Q: A leucine on a loop of the target, a DNA-binding protein, nestles among the side chains of an antibody Fv. What surrounds it?

Target: MATQAFDRTPQAPAESPDNKPYFDGCREGKLILGKCKDTGKVFHYPRHVSPFTLSNNVEFVEAKGTGEIYSWSVARGKEPFCVAYVKLDEGPIMLTNIIECDLDALACGQKVKVKFRATEGDGAPVPMFVLA

Starting Fv: VH: QVELVQSGAEVKKPGESLKISCKGSGYTFTDYNIGWVRQAPGKGLEWMGIINIDYGKTRYSPSFQGQVTISADKSISTAYLQWSSLKASDTAMYYCARVLNEESPSTYAYWGQGTLVTVSS VL: DIALTQPASVSGSPGQSITISCTGTSSDVGILIFLSWYQQHPGKAPKLMIYEVIIRASGVSNRFSGSKSGNTASLTISGLQAEDEADYYCSSEPNGSGYAVFGGGTKLTVL

Co-folded model of the target and the binder:
Amino acid sequence: MATQAFDRTPQAPAESPDNKPYFDGCREGKLILGKCKDTGKVFHYPRHVSPFTLSNNVEFVEAKGTGEIYSWSVARGKEPFCVAYVKLDEGPIMLTNIIECDLDALACGQKVKVKFRATEGDGAPVPMFVLA
Amino acid sequence: QVELVQSGAEVKKPGESLKISCKGSGYTFTDYNIGWVRQAPGKGLEWMGIINIDYGKTRYSPSFQGQVTISADKSISTAYLQWSSLKASDTAMYYCARVLNEESPSTYAYWGQGTLVTVSS
Amino acid sequence: DIALTQPASVSGSPGQSITISCTGTSSDVGILIFLSWYQQHPGKAPKLMIYEVIIRASGVSNRFSGSKSGNTASLTISGLQAEDEADYYCSSEPNGSGYAVFGGGTKLTVL
Repeated sequence: MATQAFDRTPQAPAESPDNKPYFDGCREGKLILGKCKDTGKVFHYPRHVSPFTLSNNVEFVEAKGTGEIYSWSVARGKEPFCVAYVKLDEGPIMLTNIIECDLDALACGQKVKVKFRATEGDGAPVPMFVLA
Repeated sequence: QVELVQSGAEVKKPGESLKISCKGSGYTFTDYNIGWVRQAPGKGLEWMGIINIDYGKTRYSPSFQGQVTISADKSISTAYLQWSSLKASDTAMYYCARVLNEESPSTYAYWGQGTLVTVSS
Repeated sequence: DIALTQPASVSGSPGQSITISCTGTSSDVGILIFLSWYQQHPGKAPKLMIYEVIIRASGVSNRFSGSKSGNTASLTISGLQAEDEADYYCSSEPNGSGYAVFGGGTKLTVL
């Protein structure tokens, strides 16, 4: 039987000066990645220090917002939902939710696209994913 | 089978120098950062600093900046923690730890067995 | 001035659930995205249990779960067992700095 993902307003994320570039992007509908300028490698979440070199030689770039389901798990219950690892086209894998979907029809390799969800109060929207 | 093997316990006097080691095996040593963590007797964990092995770049906790030197020798897959002049307050257990993956500069998945350093007159 | 505050001790009986909190300071909220939990038994090196707030490390029982609300992260241990008696530390990466800070630790006693 089909099980529709429950539509629940996410909690507001904890914002700080450290994660400001990320959540500013979210408010603009942009998924922001970090990029190490020494290695060219990208990473999620963005940081002011490259995890690859420990240098400050980083920049922030906009992701396409597309990828595929790498792995997924469904929490069954009265308010069922999906937690998933999504592999972005740029390479990083991020933990997120698959929303607006039939939870019984999910499969690895399915294409997905970012959809930002409004959160409580004045909180930044957060990135979640829908089937593309 | 990632493994970090640390050098043995040390008993030293104030003012002496010391260099302790952490040898990594079971993985490509240059691909992952190594951090150092101090634990004074009966106390909690204190992060001291980290080294990127491939680039040689180090970062230190403000509490330890200028107090210790972190280094590595890629050719023998070994990281080091070094004091030029030990104090009695340096008495502690010292752990080396490897990060979980290349993207996790501060998440430590693999730990050495620890090196007990005792500094007394 | 980044600090992570944990209760000094918590206790529970076998089979119960307990929760250990880890709160960042209000003036320097830190990046809880990178928050990890470590278990340390007496005389042993720490063991990574949870990273990125909610992700269980390889080989860690599903009795351990992580969560956060606001500026507080929580480690929950369900079905408490005697071997869970240990010290527990949270850790985070302040300001995207590439360095870590540990909380003061919480001693869990299983009665």

A: That is L54, cradled by CDR-H1 and CDR-H2, while VL covers Y45, R47 and Y85. No binder here has been made or assayed; structures and outcomes alike are predictions. Numbering is sequential along each chain, and residues without VH or VL are the target's.

Q: Does VH I to P at position 53, with VL I to N at position 31 and I to M at position 55, enhance affinity?

A: Yes, predicted affinity is enhanced, making this mutant the incumbent, the base for further substitutions. VL N31 gains a hydrogen bond to the A14 backbone, a plausible but unisolated contributor. VL M55 keeps the Y85 contact, and VH P53 has no steady partner.

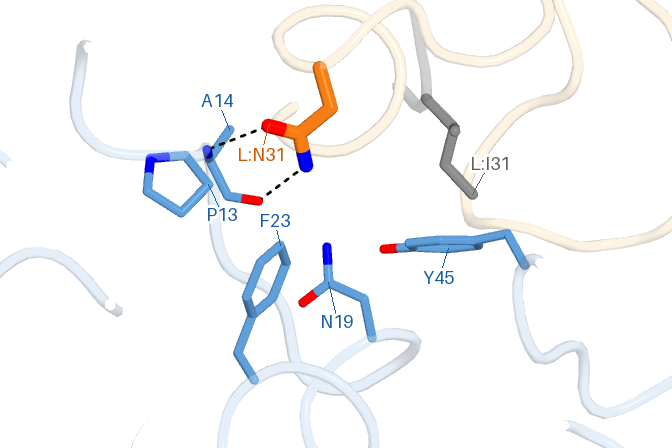
VL I to N at position 31 near A14, with the old side chain gray (overlaid on the new pose), the new orange and the target blue. Here and below, any dashes link polar atoms that lie close in one sampled model; a bond that most other predictions lack is treated as absent in the text.

Q: Is the target bound more firmly with VH E to L at position 102 and VL E to Y at position 52?

A: No, less firmly, as modelled. VH L102 still touches F52 but, being uncharged, loses the K41 salt bridge, a likely cost. Contacts also rearrange around VL Y52, which lies against Y85.

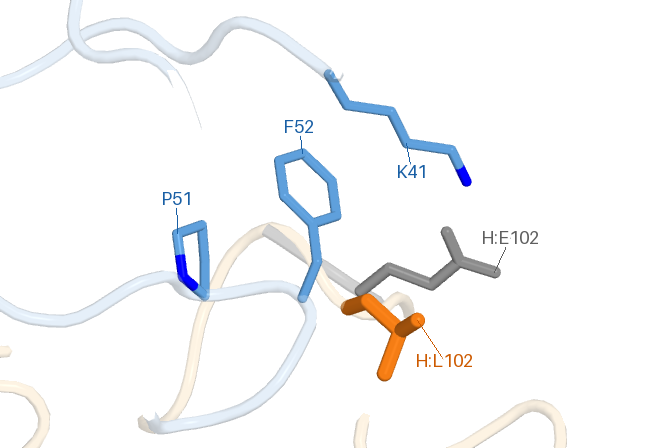
VH E to L at position 102, with K41 and F52.

Q: Gain, loss or no change from VH I to F at position 50 and E to W at position 103?

A: A large predicted loss. The original side chains meet L54 and F52, respectively. Bulky rings may not fit, but no reliable pose emerges to show why.

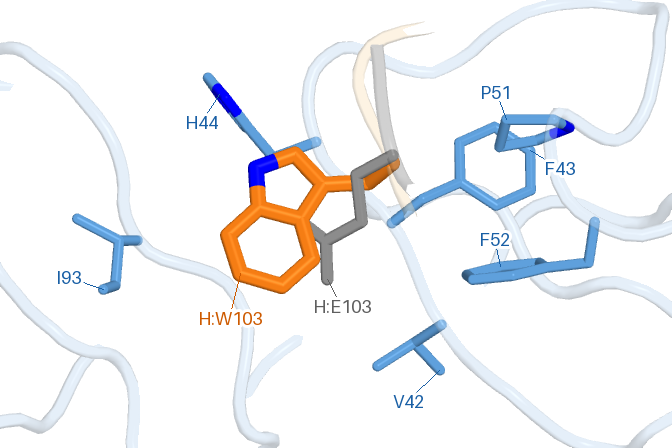
VH E to W at position 103, with F43 and F52.

Q: Would VH I to N at position 51, with VL F to T at position 34 and E to R at position 93, compromise the hold?

A: Yes, it is expected to. VL T34 loses Y45 and R47, VL R93 loses the R47 salt bridge, and the pose shifts. Facing R47 with another positive charge is probably unfavorable.

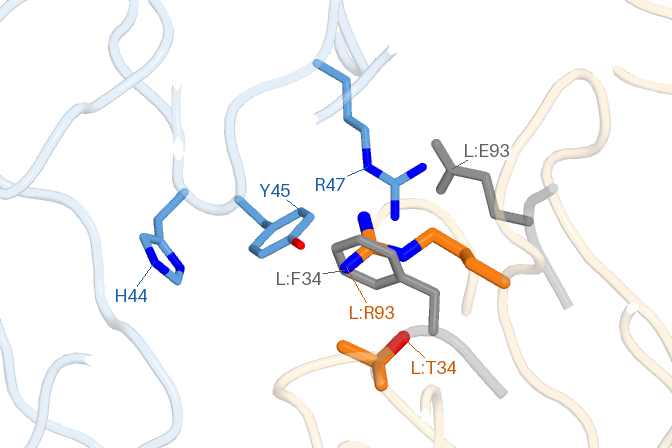
VL E to R at position 93 and F to T at position 34, with Y45 and R47.

Q: Will VL F to I at position 34, Y to R at position 51 and I to F at position 54 engage the target more strongly?

A: No, about as strongly in the prediction, so the incumbent stays. VL I34 keeps Y45 but loses R47, and VL F54 loses V83 and only grazes L95. Closer contact between VL R51 and Y85 may compensate.

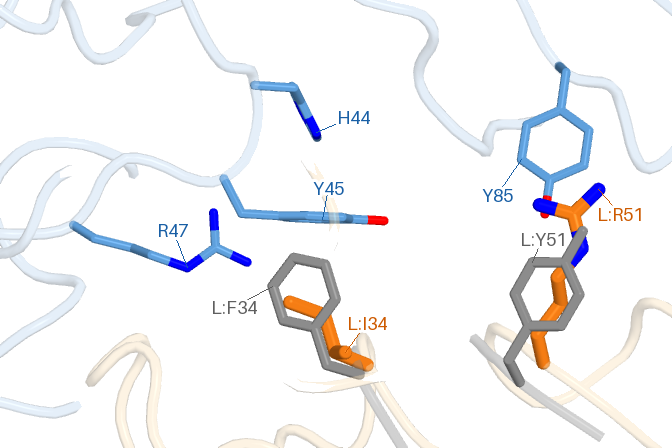
VL F to I at position 34 and Y to R at position 51, with Y45, R47 and Y85.

Q: Do VH N to G at position 33 and VL N to G at position 31 enhance affinity?

A: No, computed affinity is greatly diminished. In the incumbent, these amides hydrogen-bond to the P51 and A14 backbones, respectively. Glycine keeps neither bond, which may explain why the pose moves.

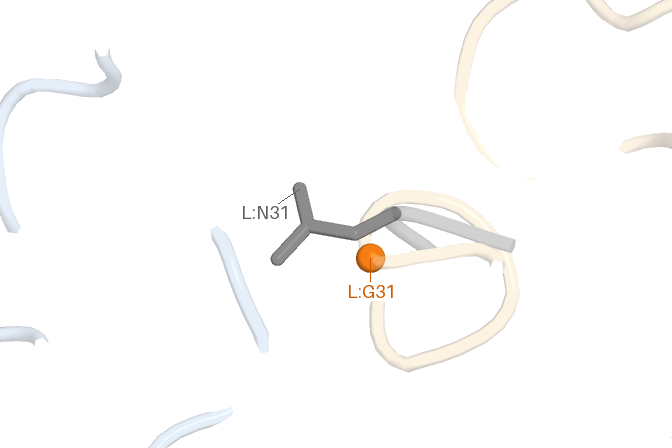
VL N to G at position 31, with the old binder overlaid on the new pose.

Q: I'm curious whether VH N to M at position 52 and VL G to N at position 98 leave the target bound more firmly.

A: No, far less firmly by prediction, with no trustworthy pose. Methionine cannot reproduce the hydrogen bond from VH N52 to the F52 backbone. VL G98 has no steady contact, though its flexibility could matter.

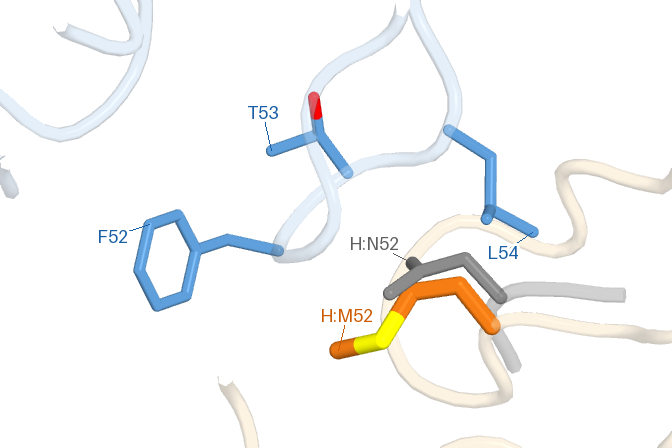
VH N to M at position 52, with F52, T53 and L54.

Q: Gain, loss or no change from VL S to N at position 27, N to S at position 31 and F to L at position 34?

A: A predicted loss. VL S31 drops the A14 bond, perhaps for lack of reach, and VL L34 keeps Y45 without R47. VL N27, like the serine before it, merely brushes A14.

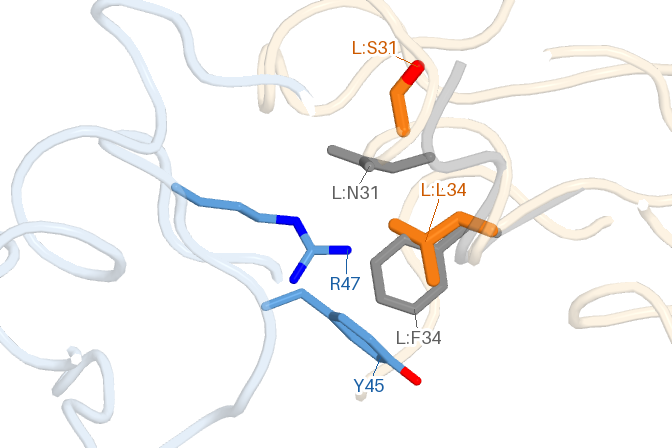
VL N to S at position 31 and F to L at position 34, overlaid near Y45 and R47.

Q: Would VL G to D at position 30, N to I at position 31 and S to N at position 97 compromise the hold?

A: Yes, the modelled hold weakens. VL D30 gains a hydrogen bond to Y45, apparently too little to offset VL I31 losing A14 and CDR-H3 losing contacts with F52 and R47.

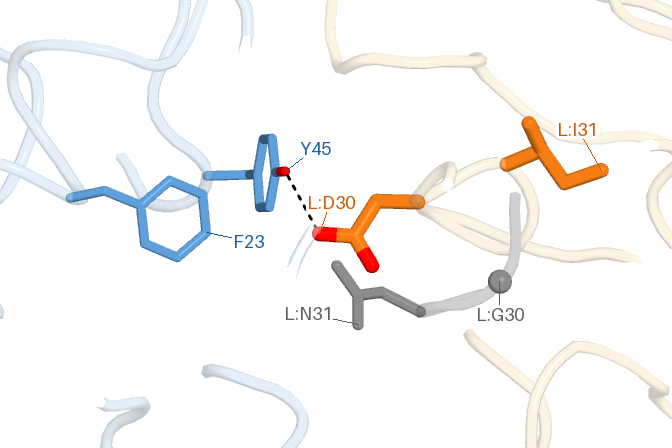
VL N to I at position 31 and G to D at position 30, overlaid near F23 and Y45.

Q: Will VH N to M at position 33, with VL S to Y at position 27 and M to W at position 55, engage the target more strongly?

A: No, far less strongly, as computed. Removing the amide that bonds to P51 is one suspect and added bulk another, but the pose is too uncertain to tell.

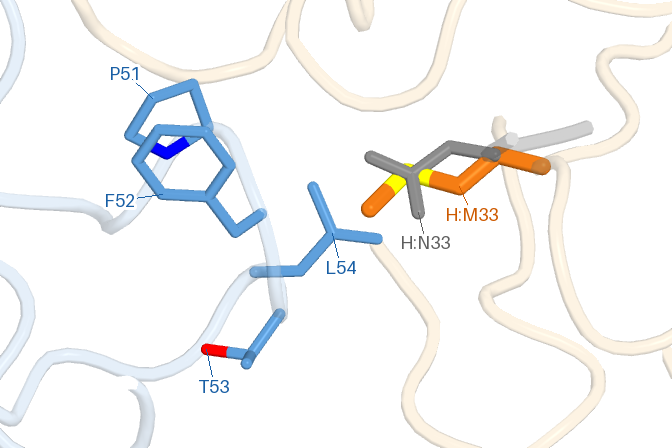
VH N to M at position 33, with P51 and L54.

Q: Does the mutant with VH K to N at position 57 and P to L at position 105 show enhanced affinity?

A: Yes, greatly enhanced in the prediction, and it becomes the incumbent. VH N57 keeps L54 and adds a hydrogen bond to the T53 backbone. VH L105 meets R47 and P51 as proline does, perhaps more snugly. Either substitution could be responsible.

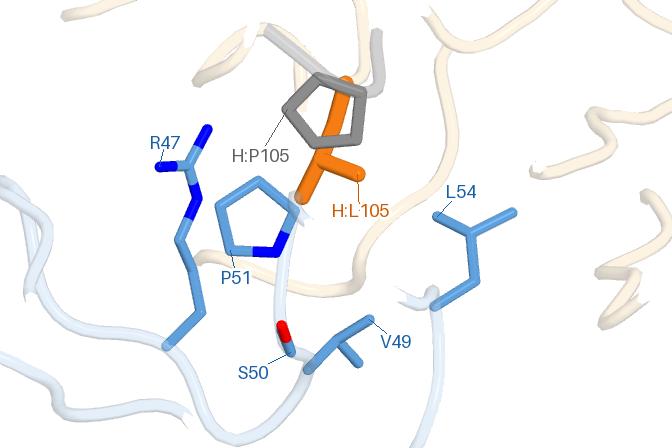
VH P to L at position 105, with R47 and P51.

Q: Is the target held more firmly with VL I to F at position 33, E to L at position 52 and M to L at position 55?

A: No, less firmly, as modelled. VL F33 retains Y45, but both leucines lose L95 while keeping Y85. Longer side chains may span these strand residues better.

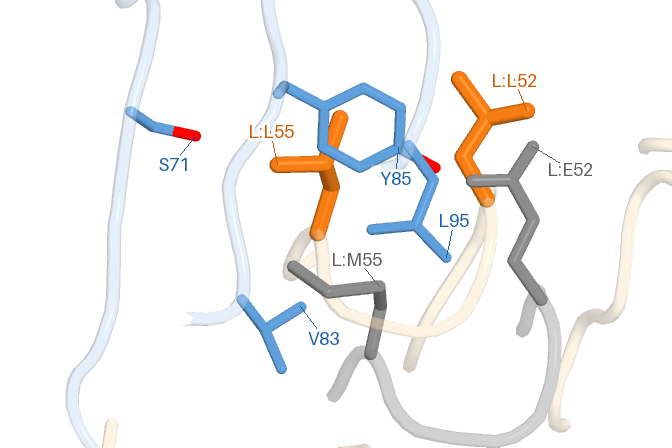
VL E to L at position 52 and M to L at position 55, with Y85 and L95.

Q: Gain, loss or no change from VH N to D at position 33 and R to K at position 59, with VL F to Y at position 34?

A: A computed loss. VH D33 cannot donate the hydrogen bond to P51, and VH K59 loses arginine's bonds to the L54 backbone and N56. New bonds from VL Y34 to the H44 and Y45 backbones seem insufficient.

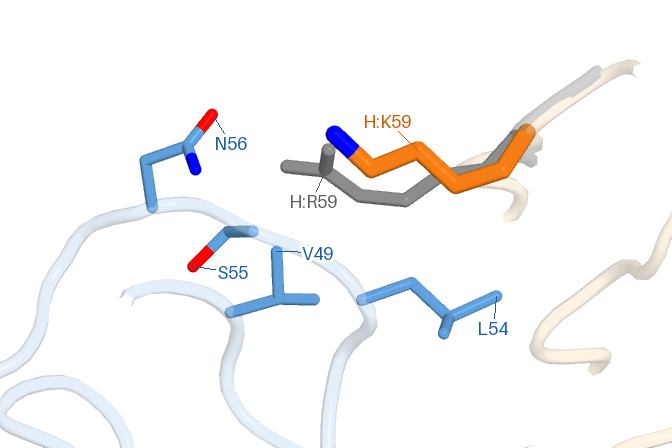
VH R to K at position 59, with V49, L54 and N56.

Q: Would VH N to S at position 52 and E to L at position 103 compromise the hold?

A: Yes, that is the prediction. Both positions keep their contacts, and VH L103 adds a backbone bond to R47. The cost may be indirect: VH E102 loses its K41 salt bridge, and VH N33 and VH N57 leave L54.

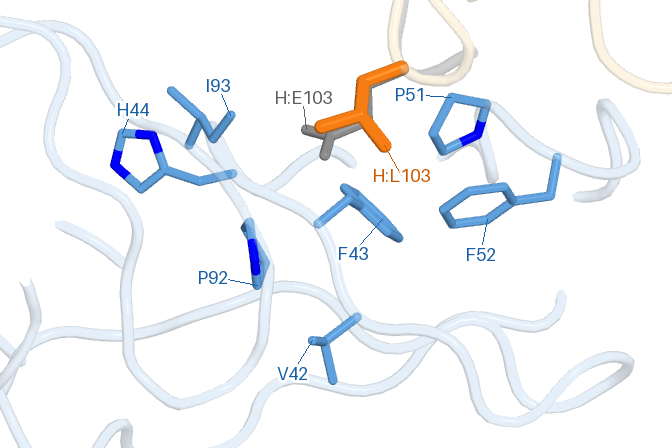
VH E to L at position 103, with F43 and F52.

Q: Will VL Y to V at position 51 and P to I at position 94 engage the target more strongly?

A: Yes, more strongly by prediction, giving a new incumbent. Neither VL V51, in the framework, nor VL I94, in CDR-L3, steadily touches the target. VL N95 regains D18 while VL G70 loses a bond to Q11, so the contacts offer no clear explanation.

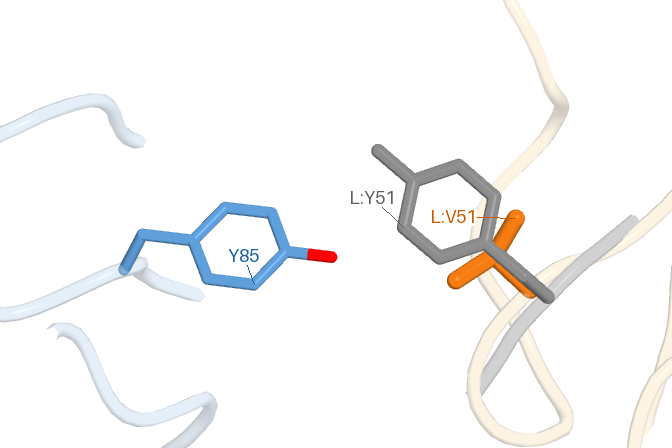
VL Y to V at position 51, with Y85.

Q: Do VH L to V at position 105 and VL G to L at position 96 enhance affinity?

A: No, predicted affinity is comparable, and the incumbent stays. VL L96 picks up N19 and Y45 while VH V105 and VL F34 lose R47, possibly an even trade.

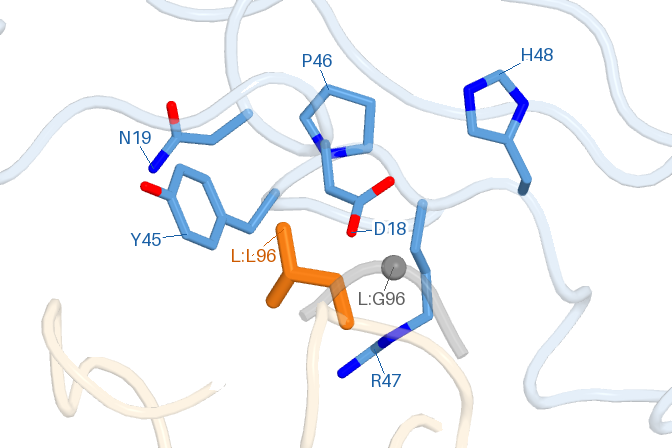
VL G to L at position 96, with N19 and Y45.

Q: Which design is best overall?

A: The one carrying VH P53, N57 and L105 with VL N31, V51, M55 and I94, predicted to bind far better than the start: VH: QVELVQSGAEVKKPGESLKISCKGSGYTFTDYNIGWVRQAPGKGLEWMGIINPDYGNTRYSPSFQGQVTISADKSISTAYLQWSSLKASDTAMYYCARVLNEESLSTYAYWGQGTLVTVSS VL: DIALTQPASVSGSPGQSITISCTGTSSDVGNLIFLSWYQQHPGKAPKLMIVEVIMRASGVSNRFSGSKSGNTASLTISGLQAEDEADYYCSSEINGSGYAVFGGGTKLTVL

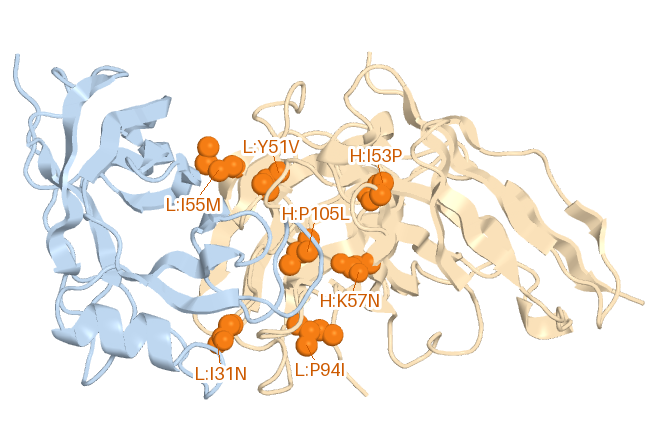
The final complex, target pale blue and binder pale orange, with substituted side chains as orange spheres.

Q: What does this target want from a binder?

A: The predictions favor hydrogen-bond donors along the backbone from P51 to L54: asparagines at VH 33, 52 and 57 and arginine at VH 59. They favor glutamates at VH 102 and VL 93, opposite K41 and R47, and asparagine at VL 31 beside A14. Hydrophobic side chains complete the interface: VH I50 on L54, VH L105 on P51, VL F34 on Y45 and VL M55 across Y85 and L95.

They argue against removing those donors or charges, or crowding VH 50 and 103 with large rings. Because the substitutions come in groups, each individual preference remains an inference.